Student: The target is a PepSY domain-containing protein from Azospirillum: MFGTVLPAAAQSPATQAAPAQSTPALPLFDPANPPRIDAGPLAPGATAFTEAQARRWLMRAGMSNITDLMLGEDGIWRGQAERQGNLFPVSLDRNGDIATH

The starting antibody Fv, numbered sequentially along each chain, is: VH: QVQLVQSGGGVVQPRRSLRLSCAASGFTFSNYYMHWVRQAPGKGLEWVAVIWYDGNNKYYADSVKGRFTVSRDNSKNTLYLQMNSLRAEDTSVYYCARLVDYEDYYYLEGYEEDTWGQGTLVTVSS VL: QPVLTQPPSASGSPGQRVTISCSGSSSNIGSYGFNWYQQLPGTAPKLLIYSNNNRASGVPDRFSGSKSGTSASLAISGLQSEDEAVYYCAAEDNNSPLGVVFGGGTKLTVL

Co-folded model of the target and the binder:
Amino acid sequence: MFGTVLPAAAQSPATQAAPAQSTPALPLFDPANPPRIDAGPLAPGATAFTEAQARRWLMRAGMSNITDLMLGEDGIWRGQAERQGNLFPVSLDRNGDIATH
Amino acid sequence: QVQLVQSGGGVVQPRRSLRLSCAASGFTFSNYYMHWVRQAPGKGLEWVAVIWYDGNNKYYADSVKGRFTVSRDNSKNTLYLQMNSLRAEDTSVYYCARLVDYEDYYYLEGYEEDTWGQGTLVTVSS
Amino acid sequence: QPVLTQPPSASGSPGQRVTISCSGSSSNIGSYGFNWYQQLPGTAPKLLIYSNNNRASGVPDRFSGSKSGTSASLAISGLQSEDEAVYYCAAEDNNSPLGVVFGGGTKLTVL
């Protein structure tokens, strides 16, 4: 149960080498406000999620057997997941919002 | 203070069963993956099992798969290991542990170290 | 299951630097980083290093870690008698989510 790399919170939105703009920040997981599933349209755009972090976020939402997780050009992670015994396509946007298909 | 207190060990004959318990306090138990790790006398650490936050997803070391079952009761802040069909090679000190997952640190109760229980000896002998 | 191989023993004199190696058996180990644990006799293991090179809270800066490919190394500089312990590397198995592989352990003797 070992994570890799730097804690995502240590990656300040302002630390990137870009000349002007803030970098995407990972959303904070809050058990009082857990990841939304099927919360409406997903938000495209640059994401701070790595594949490992995206996988962990989906696991926190109750998903398992996550496969084929790939980052789209629109900044949305897409793959397959299982929840409550059902296998389905899943998408994750930069805000941590999740859509099942 | 963060604490894991174990119980349920002892001496047991081969092919019998034993259940270990691990009571958690001082943190929000339901937010964390929980692990079992064992250590045979004079030997190294061997990971045994992990259970996810809600208790529905579980993974086991090959050496115990099909014989051991990890479970949790989040309402009682307690982690369990049911050990069936025990063998002499299962003789070990068993630790429950909350191991930090740095890929999943965006909501943890602070930046925390691992927490290990005190260990429970299980001896399988005739 | 992938395997992490460590030398069974290492030694050094007070004040010296010692390194402990940890070799992964395949590319399916260490993608999420390596941790290092210290175990003193009769106690539970204590996390020293996480995510390859980060020291856990309260760990002196004379402990350091590094990764190269599927291998990891723990370095202890300024060796002290209280460093005499067994040291374990550990990593997640890429094929078993959250599954952990421990190395066999290295018994460090301070002479």

Tutor: Every structure and effect on binding here is a presumably reasonable guess from a prediction model, not a measurement.

Student: What does heavy Y105R+Y107R do? Tyr105 grazes target Leu6 and Ala9, while Tyr107 lies against target Phe29, Asp30 and Pro31.

Tutor: It underperforms the starting design in silico. No reliable pose emerges, so lost aromatic packing is only a possible explanation.

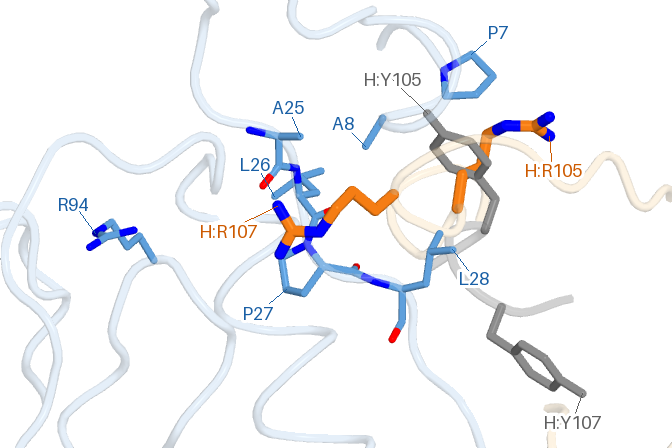
Heavy Y105R+Y107R near target Leu26, Pro27 and Leu28, with old side chains gray, new ones orange and target residues blue. Throughout, dashed lines are the polar contacts of just the one model drawn; the discussion ignores those that don't recur across predictions.

Student: And heavy V100Y+D101V+Y106I? Val100 has no steady contact, Asp101 pairs with target Arg56, and Tyr106 touches target Leu26.

Tutor: This candidate is expected to reduce affinity sharply. Its placement is uncertain, but valine cannot keep aspartate's salt bridge, which may contribute.

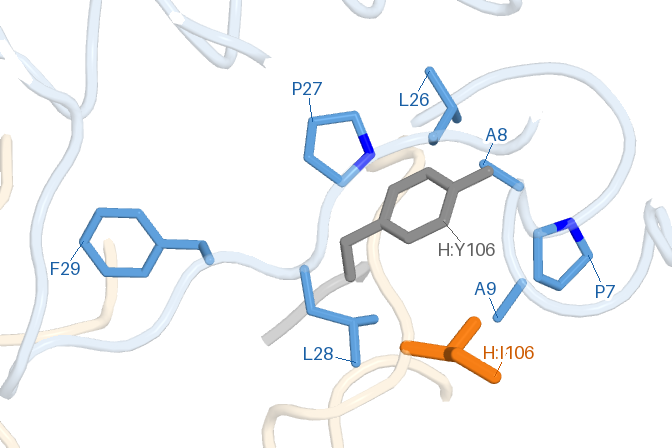
Heavy Y106I near target Leu26, Leu28 and Phe29.

Student: What about heavy E103D+Y107E, where Glu103 rests on target Ala52 and Tyr107 on the target's Phe29–Pro31 stretch?

Tutor: It underperforms badly in silico, without a dependable pose. Glutamate at 107 might be repelled by target Asp30.

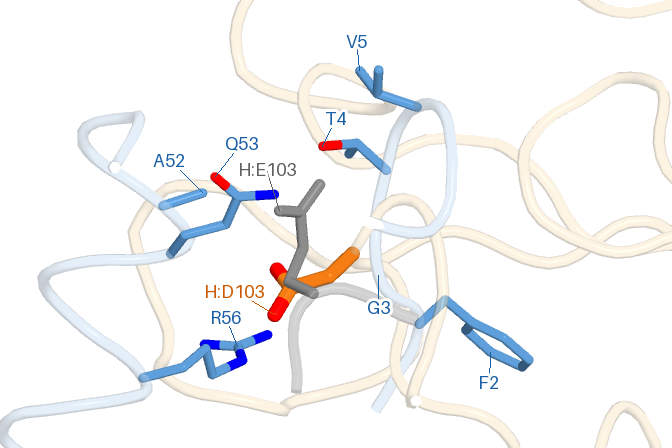
Heavy E103D near target Ala52, Gln53 and Arg56.

Student: Suppose heavy Y105R+Y107R, replacing the same tyrosine contacts as before, comes with light N94D, at a site without steady contact?

Tutor: That is expected to reduce affinity relative to the start. The pose is again unresolved, so the added aspartate apparently cannot rescue the arginine pair.

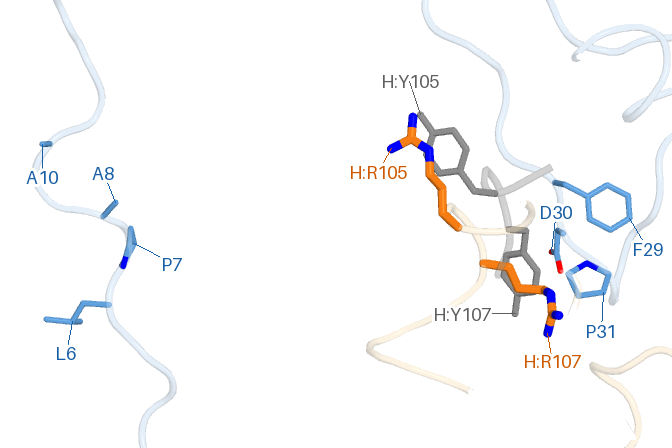
Heavy Y105R+Y107R near target Phe29, Asp30 and Pro31.

Student: How does heavy Y53Q with light Y32W+G33S fare? Tyr53 packs against and hydrogen-bonds to target Arg60, Tyr32 touches target Ala52, and Gly33 has no stable partner.

Tutor: It underperforms by a wide margin in silico. The new contacts are unclear, though glutamine lacks the flat ring that can support an arginine.

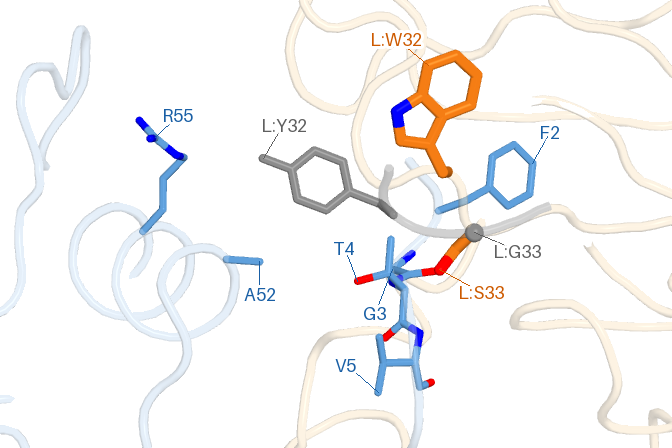
Light Y32W+G33S near target Ala52 and Arg55.

Student: Consider heavy Y53D+D104Q with light N35W. Tyr53 holds target Arg60, Asp104 forms a salt bridge with it and touches target Arg56, and Asn35 lacks steady contact.

Tutor: Affinity is expected to fall steeply. No trustworthy pose results, but removing two partners of Arg60 together could be costly.

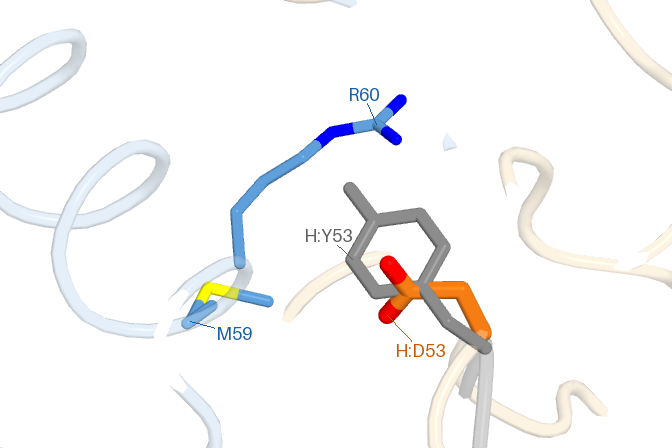
Heavy Y53D near target Met59 and Arg60.

Student: What of heavy D101H with light G33Y+A90F? Only Asp101 has a steady contact, its salt bridge to target Arg56.

Tutor: In silico it greatly underperforms, with no settled pose. Losing the charge could matter, as could crowding from two large rings.

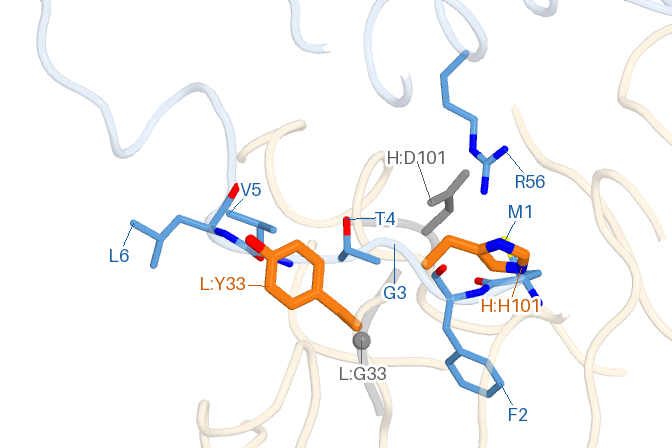
Heavy D101H and light G33Y near target Phe2 and Arg56.

Student: And heavy V100W with light Y32S+E92I? Val100 has no regular partner, Tyr32 meets target Ala52, and Glu92 pairs with target Arg56.

Tutor: It is expected to reduce affinity greatly. The geometry is uncertain, but another acidic partner of Arg56 is gone, perhaps to the design's cost.

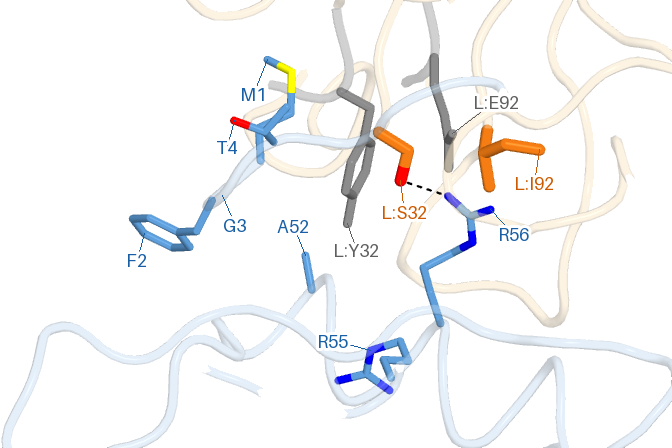
Light Y32S+E92I near target Ala52, Arg55 and Arg56.

Student: How about heavy Y59M+Y111H with light Y32T? Tyr59 brushes target Asn65, Tyr111 has no steady contact, and Tyr32 sits against target Ala52.

Tutor: It underperforms in silico. With three tyrosines replaced and no convincing pose, the cause stays open.

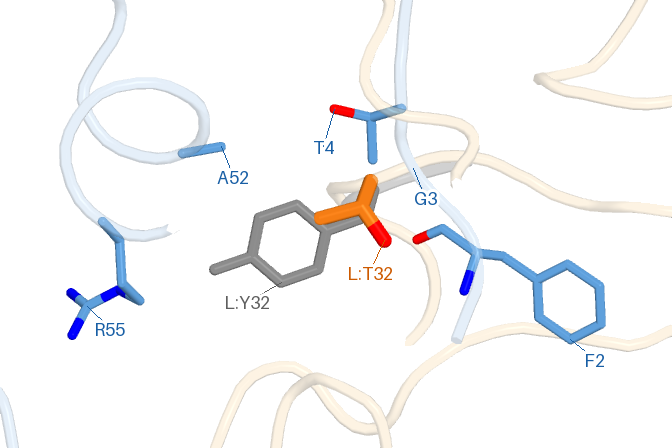
Light Y32T near target Ala52 and Arg55.

Student: Take heavy H35N+D104N with light Y32R. His35 lacks a stable contact, Asp104 engages target Arg56 and Arg60, and Tyr32 touches target Ala52.

Tutor: This is expected to reduce affinity. The pose is doubtful, but dropping an acid and adding a base plausibly suits this arginine-rich helix poorly.

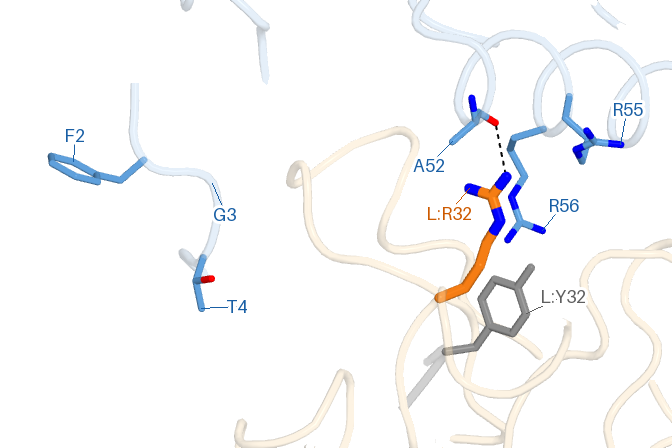
Light Y32R near target Ala52, Arg55 and Arg56.

Student: What happens with heavy L99G+Y105L and light L98I? Leu99 has no steady partner, Tyr105 skims target Leu6 and Ala9, and Leu98 nestles against target Arg56 and Met59.

Tutor: The candidate underperforms in silico, with no clear placement. Glycine might loosen the heavy-chain loop, or isoleucine's branching might fit less well.

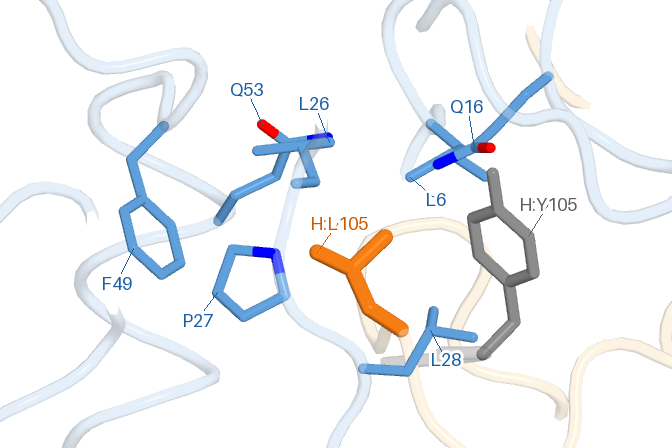
Heavy Y105L near target Leu6, Leu26 and Leu28.

Student: And heavy Y111L with light N35K+L98H? Only Leu98 consistently touches the target, at Arg56 and Met59.

Tutor: It is expected to reduce affinity markedly, so the start remains the running best. No firm pose emerges, though polar histidine may be a poor neighbour for Met59.

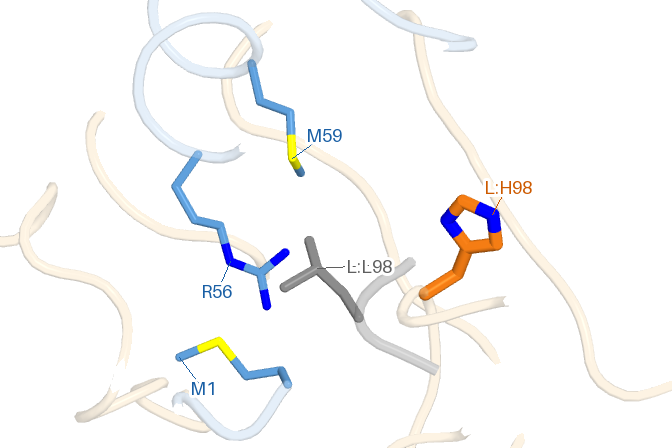
Light L98H near target Arg56 and Met59.

Student: What about heavy Y105R+Y106V+Y107R? Tyr105 grazes target Leu6 and Ala9, Tyr106 touches target Leu26, and Tyr107 covers target Phe29 through Pro31.

Tutor: It outperforms the start in silico and becomes the running best. In a shifted pose, Arg105 lies against target Leu26 and Gln53, Val106 against target Phe29, Pro31 and Arg60, and Arg107 against target Leu28 and Asp30. Both arginines make backbone-to-backbone hydrogen bonds with Phe29.

The arginine pair alone underperformed, so Y106V makes the difference in this setting. Compact valine probably lets the two backbones line up. Isoleucine there, with different accompanying substitutions, brought no such gain, and valine alone is untested.

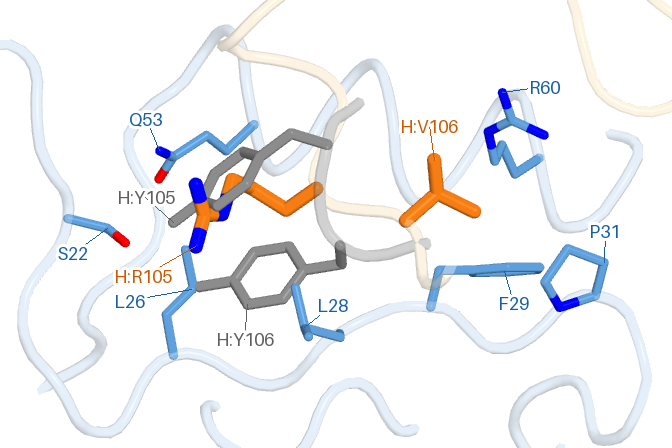
Heavy Y105R+Y106V near target Leu26, Phe29, Pro31 and Arg60.

Student: On that design, what does heavy Y33F with light N94D+S96N do? Tyr33 only just reaches target Arg56 and Arg60, and the others have no steady contact.

Tutor: It is expected to enhance affinity and is carried forward as the running best. Phe33 packs against Arg60, while light Asp94 and Asn96 remain without stable partners. The pose moves: heavy Trp52 gains hydrogen bonds to the backbone of target Met59 and Met63, and heavy Asn57 to that of target Gly62. Heavy Glu103 loses its packing on target Ala52, and heavy Asp104 on Arg56. Removing the hydroxyl may allow a closer fit, but no substitution is isolated.

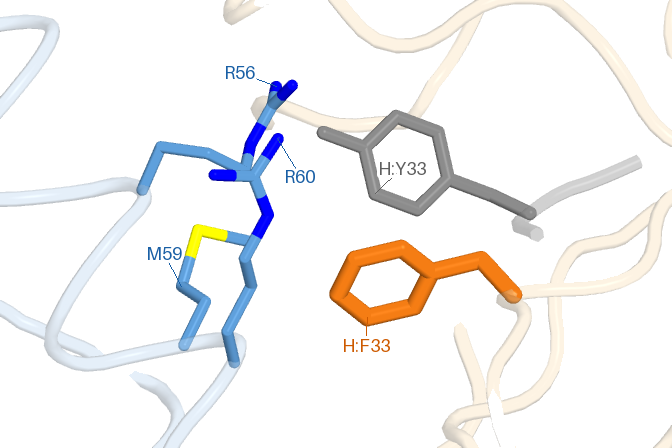
Heavy Y33F near target Arg56, Met59 and Arg60.

Student: And adding heavy L99F+V100N, where neither old residue steadily touches the target?

Tutor: It outperforms the running best in silico and replaces it. Neither new residue makes steady contact either, but the pose shifts. Heavy Tyr53 gains hydrogen bonds to the backbone of target Arg60 and Gly62, heavy Asp104 regains packing on target Arg56, and heavy Asp101 loses its salt bridge there. The effect is presumably indirect, through loop shape.

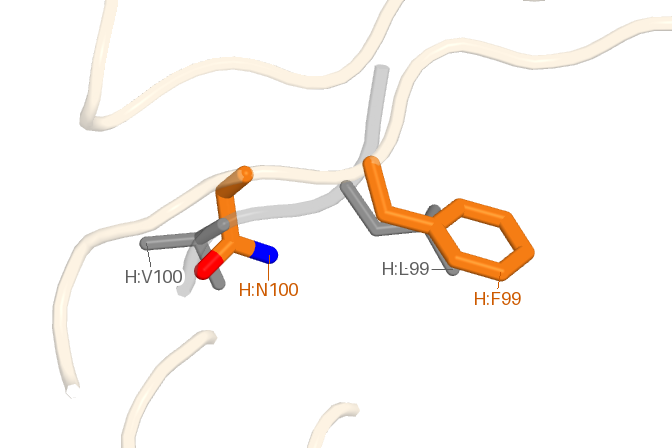
Heavy L99F+V100N, with no target residue close enough to draw.

Student: Which design is best overall?

Tutor: This last candidate, which far outperforms the start in silico and has a confidently predicted interface: VH: QVQLVQSGGGVVQPRRSLRLSCAASGFTFSNYFMHWVRQAPGKGLEWVAVIWYDGNNKYYADSVKGRFTVSRDNSKNTLYLQMNSLRAEDTSVYYCARFNDYEDRVRLEGYEEDTWGQGTLVTVSS VL: QPVLTQPPSASGSPGQRVTISCSGSSSNIGSYGFNWYQQLPGTAPKLLIYSNNNRASGVPDRFSGSKSGTSASLAISGLQSEDEAVYYCAAEDDNNPLGVVFGGGTKLTVL

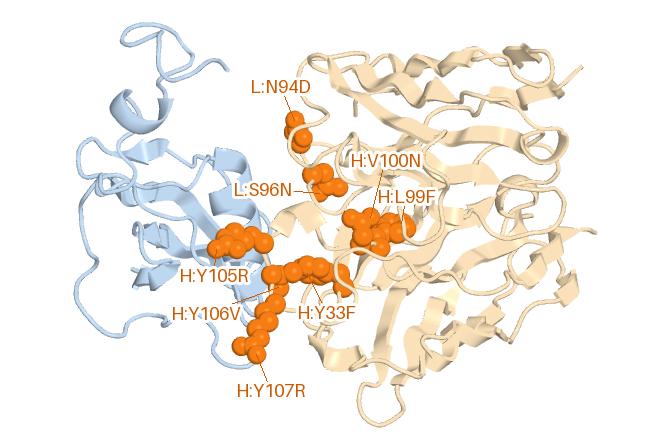
The final complex, with target pale blue, binder pale orange and side chains differing from the start as orange spheres.

Student: So what does this target want from a binder?

Tutor: The predictions favor acids facing its helical arginines: heavy Asp101 at Arg60, light Glu92 at Arg56, and heavy Asp104 at both. They favor aromatic heavy Phe33 and Tyr53 against Arg60, light Tyr32 against target Ala52, and nonpolar light Pro97 and Leu98 against target Met59. Heavy Trp52, Tyr53, Asn57 and Tyr59 supply hydrogen bonds along target Met59 through Asn65.

At the target's Leu26–Pro31 loop, they favor compact heavy Val106 between Arg105 and Arg107, whose backbones pair with Phe29, while Arg107 forms a salt bridge with Asp30.

They disfavor those arginines with Tyr106 retained, and candidates that remove the acids or replace heavy Tyr53, light Tyr32 or light Leu98. Those substitutions always came in groups, so individual blame remains uncertain.